Nanobody designs against a TF-B3 domain-containing protein from Liquidambar formosana

Target: MAAFDLNSYPWAIRKQLTASDVNGSSRLLLPTESVEDHVLTYFDQLRIAEIESKRGARVVVRDVDTNSEHHLTFKRWPSTNSYVLINNWKHDFVRRKNLRQGDEILLLWNRSESAFYFSALLHHAAAI

Starting nanobody (both chains numbered sequentially): EVQLVESGGGLVQAGGSLRLSCVASGIGANTNAMAWYRQPPGNERDWVATILGLVTMYADSVKGRFTVSRDNAKNTLYLQMNSLEPEDTATYYCWDLWKQIWGQGTLVTVSS

All structures and binding effects here are computed, and none has been measured.

Step 1. G53S, L54Y and V55A alter the binder's CDR2, where Gly53 and Leu54 make no steady contact and Val55 rests on the target's Val64 and Tyr117. The variant is predicted to lose much of its affinity. It finds no reliable pose, so the cause is unclear, and the starting design remains the current lead.

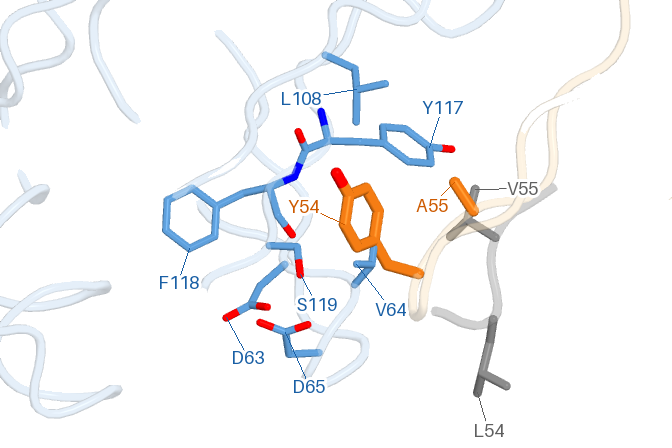
L54Y and V55A superposed near target Val64 and Tyr117, with old side chains gray, new ones orange and target residues blue. These views use one predicted model apiece and draw its polar contacts as dashes; the description keeps to bonds found in a majority of the models.

Step 2. M57D replaces a CDR2 methionine lying against target Leu108 and Asn110, and W95V a CDR3 tryptophan that grazes target Tyr9. Against the current lead, predicted binding is far worse. The pose shifts and neither new residue holds a contact. A carboxylate is probably a poor partner for Leu108, though shrinking Trp95 could also matter.

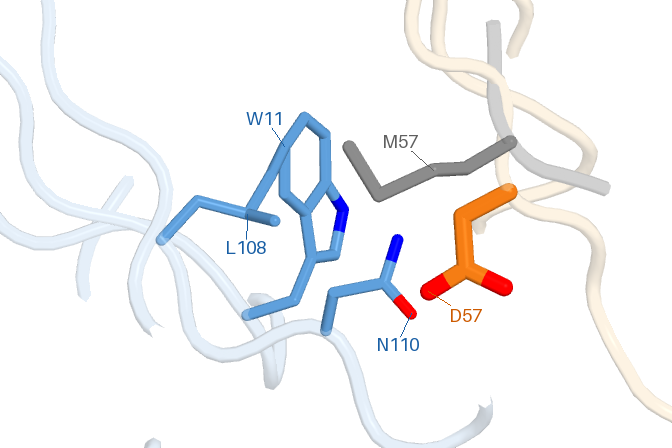
M57D with target Trp11, Leu108 and Asn110.

Step 3. L52F, L54Y and V55A all fall in CDR2. Leu52 touches target Val64 and Ser119, Leu54 has no steady partner, and Val55 meets Val64 and Tyr117. Predicted binding goes up, making this the current lead. In a shifted pose, Phe52 adds target Leu106, Tyr117 and Phe118, Tyr54 reaches Val64 and Asn67, and Ala55 keeps Tyr117. The binder's framework residues Arg45 and Trp102 also pick up target Phe4. The rings plausibly cover more of this largely nonpolar surface. Since L54Y and V55A also appear in step 1, their value seems to depend on positions 52 and 53.

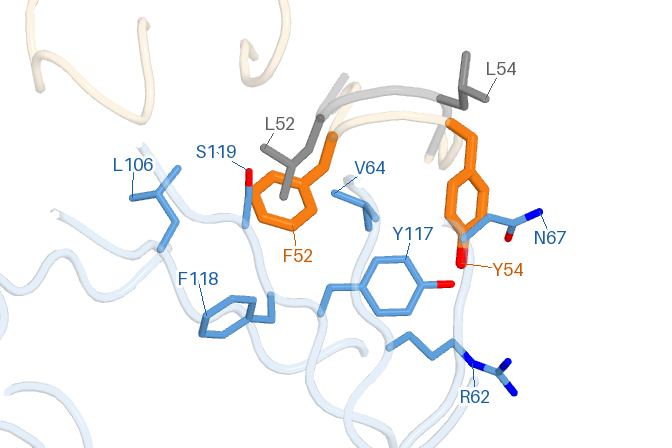
L52F and L54Y with target Val64, Asn67, Leu106 and Tyr117.

Step 4. W98E and Q100Y change CDR3. Trp98 makes a backbone hydrogen bond to target Arg14 and lies across two strand segments, Glu104 to Leu106 and Ser119 to Leu121, while Gln100 leans on Arg14. Built from the current lead, the variant is modelled as much the weaker binder. The pose moves, Glu98 retains only target Leu106, and Tyr100 meets target Trp11. Putting a charge where a broad ring covered leucines, and near Glu104, is probably costly.

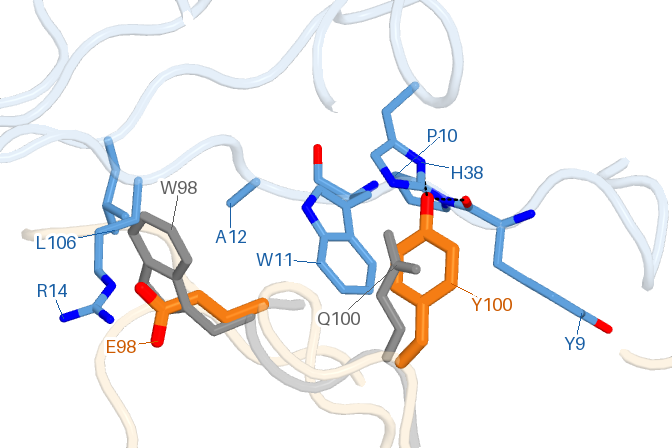
W98E and Q100Y superposed near target Trp11, Arg14 and Leu106.

Step 5. F52H and Y54S replace the CDR2 rings that share target Val64, with Phe52 also spanning Leu106 and Tyr117 to Ser119, and Tyr54 touching Asn67. The pair is expected to make the nanobody bind far worse. No dependable pose emerges, perhaps because smaller, more polar side chains cover this patch poorly.

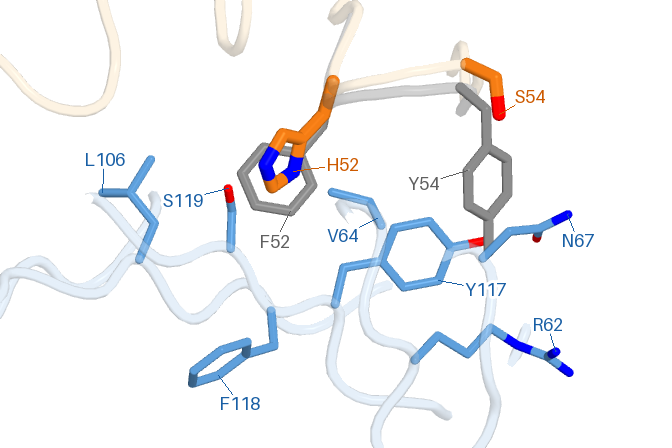
F52H and Y54S superposed near target Val64, Asn67 and Tyr117.

Step 6. N32D changes a CDR1 residue that brushes target Asp65 and Ser119, and G53L a CDR2 glycine that brushes Val64. The variant is predicted to lose affinity heavily. It docks differently, with both new residues on target Phe4 and Asp32 hydrogen-bonded to target Tyr9. Repulsion from Asp65 or crowding by the leucine could disfavor the earlier pose.

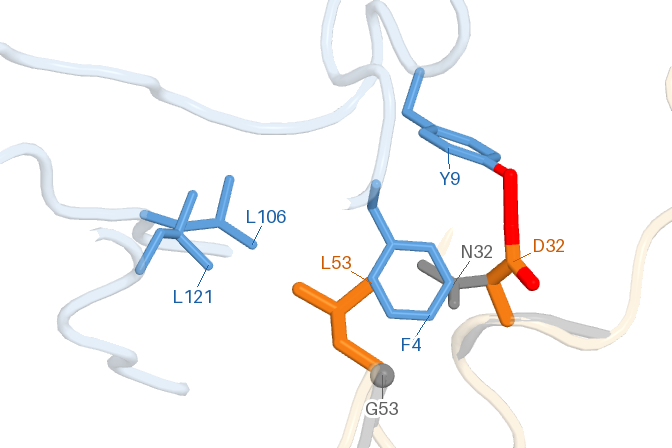
N32D and G53L superposed near target Phe4 and Tyr9.

Step 7. L97F and W98S replace CDR3 neighbors: Leu97, on target Ala12, and Trp98, across the Leu106 and Leu121 strands. Compared with the current lead, computed binding is worse. Phe97 touches target Trp11, Ala12 and Leu106. Ser98 keeps the backbone bond to Arg14 but packs only against Leu121, and the framework loses target Phe4. The added ring apparently cannot make up for the missing indole.

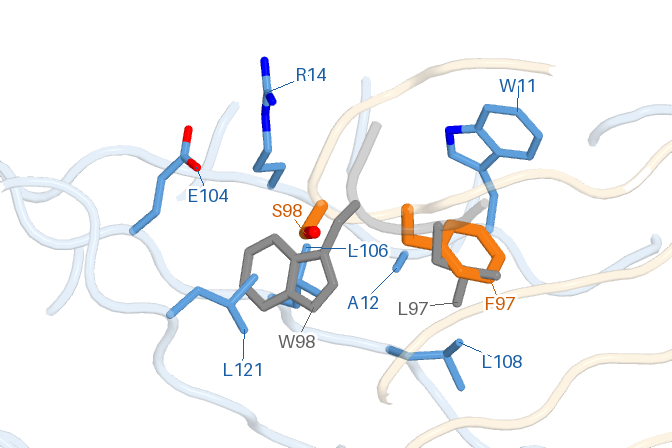
L97F and W98S with target Trp11, Arg14, Leu106 and Leu121.

Step 8. F52L restores the starting leucine beside target Val64, and W98R replaces the CDR3 tryptophan; both outgoing rings touch target Leu106 and Ser119. Predicted binding drops sharply, and no convincing pose remains. Leucine gives a pose in the starting design, so suspicion leans toward arginine's positive charge near target Arg14, although it is not tested alone.

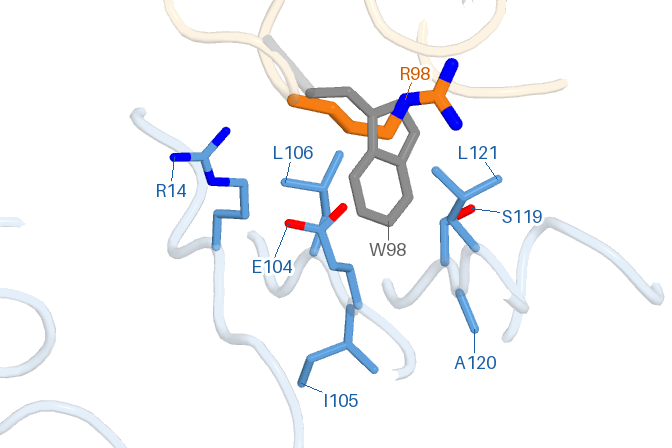
W98R superposed near target Arg14, Glu104 and Leu106.

Step 9. T50I, Y54F and W98N span CDR2 and CDR3. Thr50 has no steady contact, Tyr54 touches target Val64 and Asn67, and Trp98 covers the strands beside Arg14. This derivative of the current lead is predicted to be far weaker. In a different pose, Ile50 meets target Phe4 and Leu6, Phe54 moves to Leu121, and Asn98 hydrogen-bonds to Trp11 and Ala12. These polar contacts seem a poor trade for tryptophan's packing.

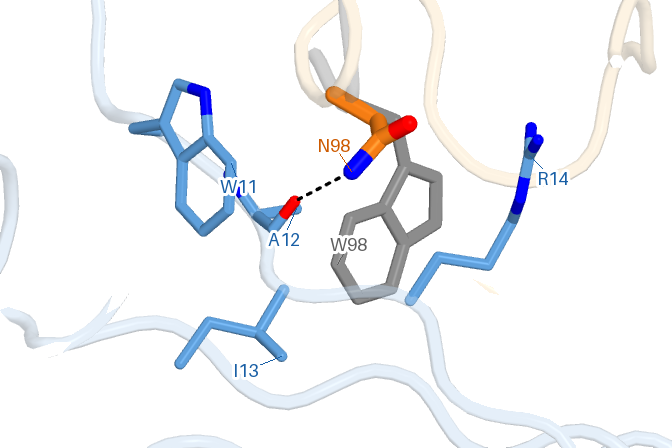
W98N superposed near target Trp11, Ala12 and Arg14.

Step 10. F52W enlarges the CDR2 ring on target Val64, Leu106 and Tyr117 to Ser119, while Q100V shortens the CDR3 residue on Arg14. Together they are expected to make the nanobody bind better, and they enter the current lead. Trp52 adds target Leu108 and a hydrogen bond to Ser119, whereas Val100 only skims Leu6 and Arg14. The binder's Tyr54 trades packing on Val64 for a backbone-to-backbone bond with it, and reaches target Asp65 and Thr66. The indole, broader and able to donate a hydrogen bond, is the likelier contributor.

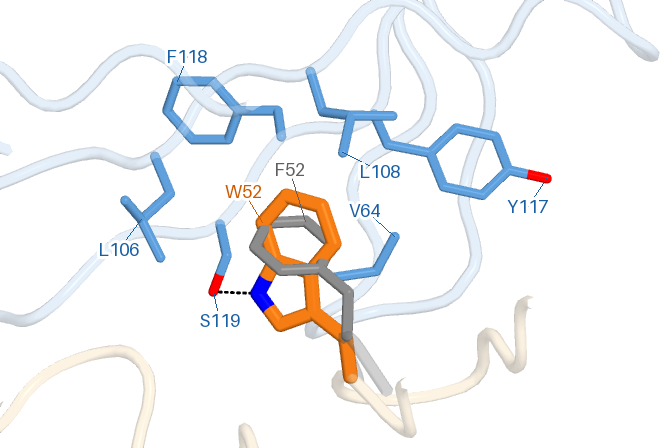
F52W with target Val64, Leu106, Leu108 and Ser119.

Step 11. G53V fills out the CDR2 glycine that grazes target Val64, and V100Q restores glutamine where valine skims target Leu6 and Arg14. The variant is predicted to gain affinity and becomes the current lead. Gln100 rests on Arg14 again, while Val53 only brushes Val64 and Asp65. The binder's Tyr54 regains its Val64 packing, though Trp52 loses Leu108 and the Ser119 hydrogen bond. Valine may help by shaping the loop, and glutamine by its longer reach.

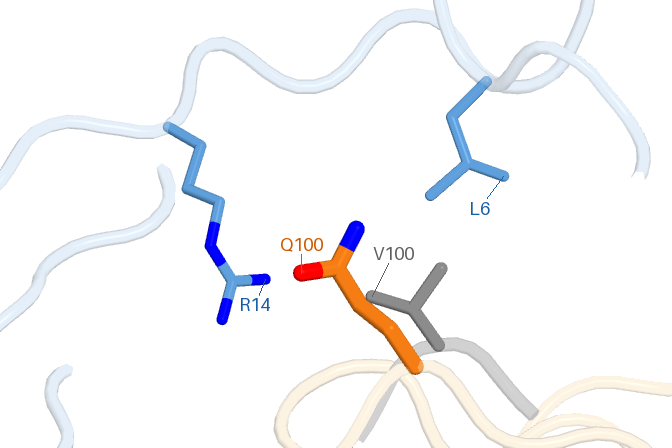
V100Q with target Leu6 and Arg14.

Step 12. L97K and W98F replace two CDR3 residues that both touch target Leu106 and bond to Arg14 through their backbones. Relative to the current lead, modelled binding is far worse, with no trustworthy pose. Lysine may be unwelcome beside Arg14, and phenylalanine covers less than tryptophan, but their effects cannot be separated.

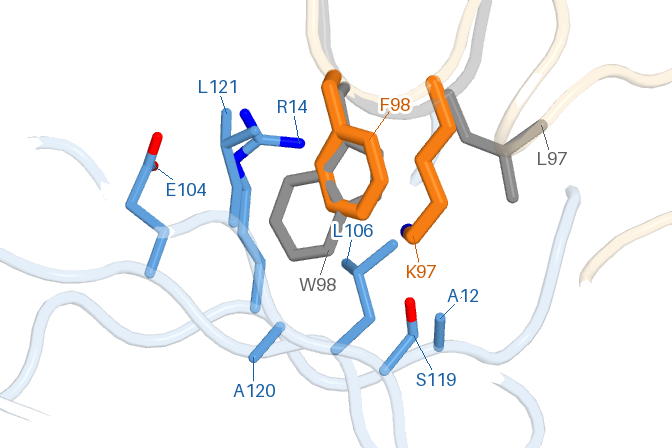
L97K and W98F superposed near target Arg14, Leu106 and Leu121.

Step 13. V53I lengthens the CDR2 valine that brushes target Val64 and Asp65, and Q100L replaces the CDR3 glutamine on Arg14. Predicted binding stays about level, and the current lead is kept. Ile53 settles against Asp65, and Leu100 against target Leu6 and Arg14. Position 100 seems not to need an amide to lie along the arginine.

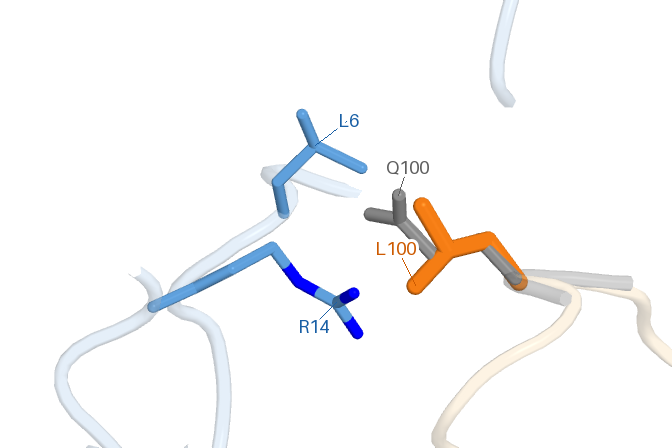
Q100L with target Leu6 and Arg14.

Step 14. W98L and Q100T shrink two CDR3 residues, the tryptophan across the target's strands and the glutamine on its Arg14. Made from the current lead, the variant is computed to be the weaker binder. Leu98 keeps the backbone bond and target Leu106, Ala120 and Leu121, but loses Glu104, Ile105 and Ser119. Thr100 hardly reaches Arg14, and the binder's Trp52 exchanges Leu106 and Ser119 for Leu108. Hydrophobicity without breadth appears insufficient at 98.

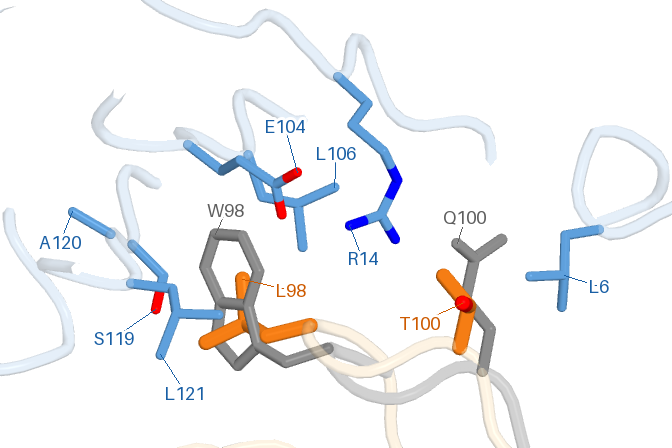
W98L and Q100T with target Arg14, Glu104, Leu106 and Leu121.

Step 15. Y54E and W98I remove an aromatic from each of CDR2 and CDR3. Tyr54 lines target Val64 to Asn67, with backbone bonds to Arg62 and Val64, while Trp98 spans the strands beside Arg14. The replacements are expected to weaken binding greatly, and no pose is reliable. Lost ring packing is a plausible cause, perhaps compounded by glutamate near target Asp65.

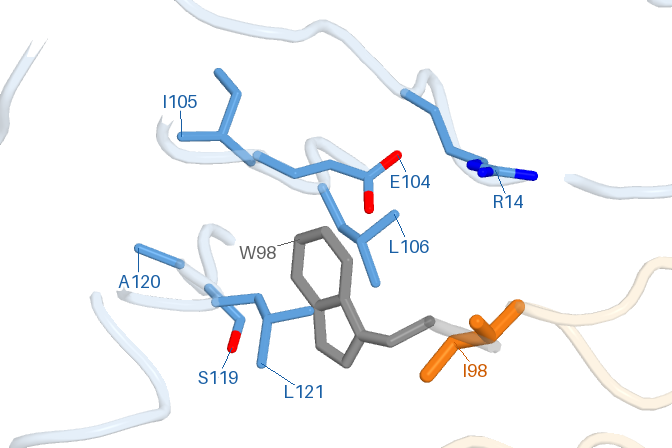
W98I with target Arg14, Leu106 and Leu121.

Step 16. A55K replaces the CDR2 alanine against target Val64 and Tyr117, and W95Y a CDR3 residue with no steady target contact. The variant is predicted to lose much of its affinity, and its placement is uncertain. Lysine may be too long and charged for this spot, or Trp95 may support the binder's own structure.

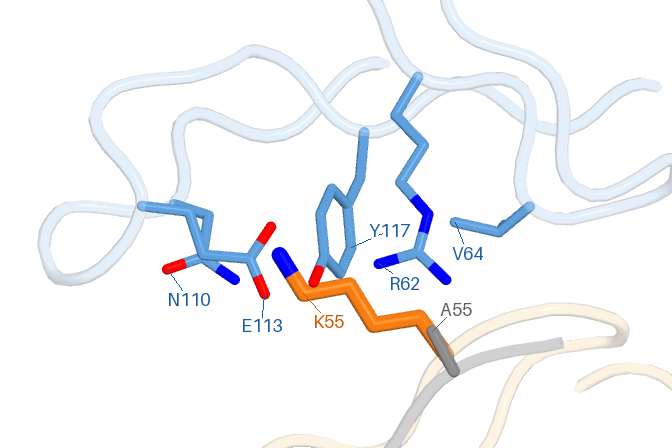
A55K superposed near target Arg62, Val64 and Tyr117.

Step 17. V53I, Y54L and W95I combine CDR2 and CDR3 replacements. Val53 grazes target Val64 and Asp65, Tyr54 lines that same loop, and Trp95 has no steady partner. Against the current lead, predicted binding is far worse, without a credible pose. Ile53 is tolerated in step 13, which points toward losing Tyr54, Trp95 or both.

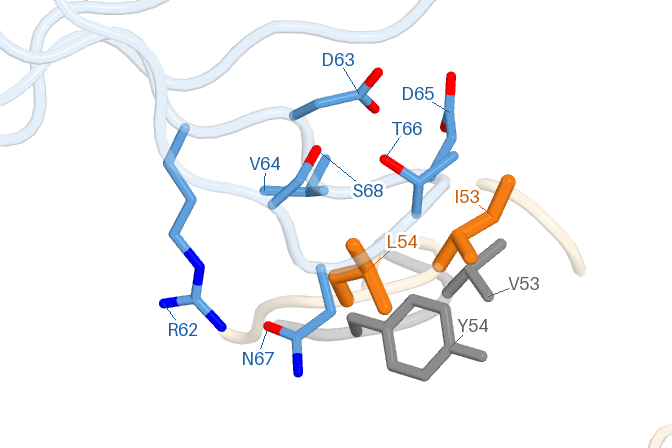
V53I and Y54L superposed near target Val64, Asp65 and Asn67.

Step 18. W52Y, V53Y and Y54V rearrange CDR2, where Trp52 touches target Val64, Leu106 and Ser119, Val53 brushes the Val64 loop, and Tyr54 runs along it. Predicted binding falls steeply, and no pose is well defined. The number of aromatics is unchanged, suggesting that their shape and position matter.

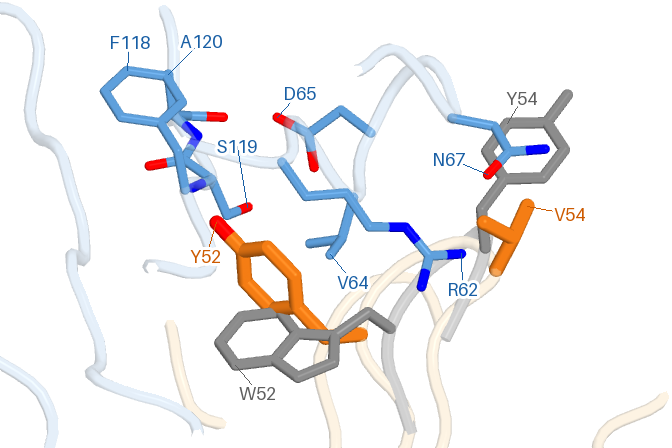
W52Y and Y54V superposed near target Val64, Asn67 and Ser119.

The best design is the lead from step 11, carrying L52W, G53V, L54Y and V55A. It is predicted to bind far better than the start, with a confidently modelled interface.

Final nanobody: EVQLVESGGGLVQAGGSLRLSCVASGIGANTNAMAWYRQPPGNERDWVATIWVYATMYADSVKGRFTVSRDNAKNTLYLQMNSLEPEDTATYYCWDLWKQIWGQGTLVTVSS

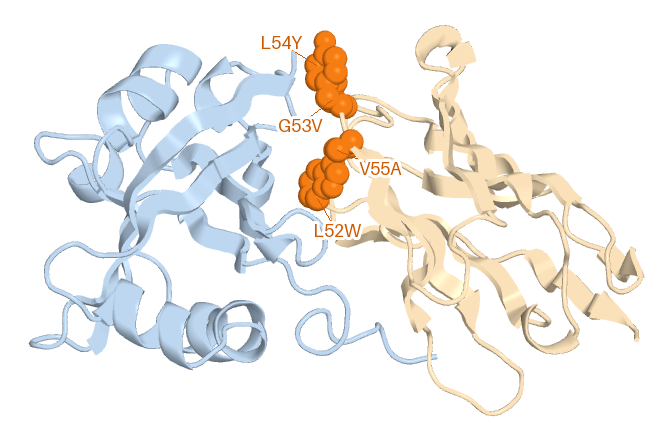
The final complex, with the target pale blue, the binder pale orange and side chains that differ from the start as orange spheres.

The predictions favor three aromatic anchors on the binder: Trp98 across the target's Leu106 and Leu121 strands, Trp52 on Val64, Leu106 and Ser119, and Tyr54 along Val64 to Asn67. Every variant that gives up Trp98 or Tyr54 has weaker predicted binding, though each carries other replacements too.

Around these anchors, the models favor valine or isoleucine at binder position 53, a small Ala55 against target Tyr117, and Met57 on target Leu108. They also favor Leu97 on target Leu106, and glutamine or leucine at 100 along target Arg14, which the backbones of binder residues 97 and 98 hydrogen-bond. The framework completes the interface, with Tyr37 and Trp47 on target Tyr9, and Arg45 and Trp102 on target Phe4. The predictions argue against shrinking the anchors, introducing charges at binder positions 54, 55, 57, 97 or 98, and treating Trp95 as expendable because it makes little contact.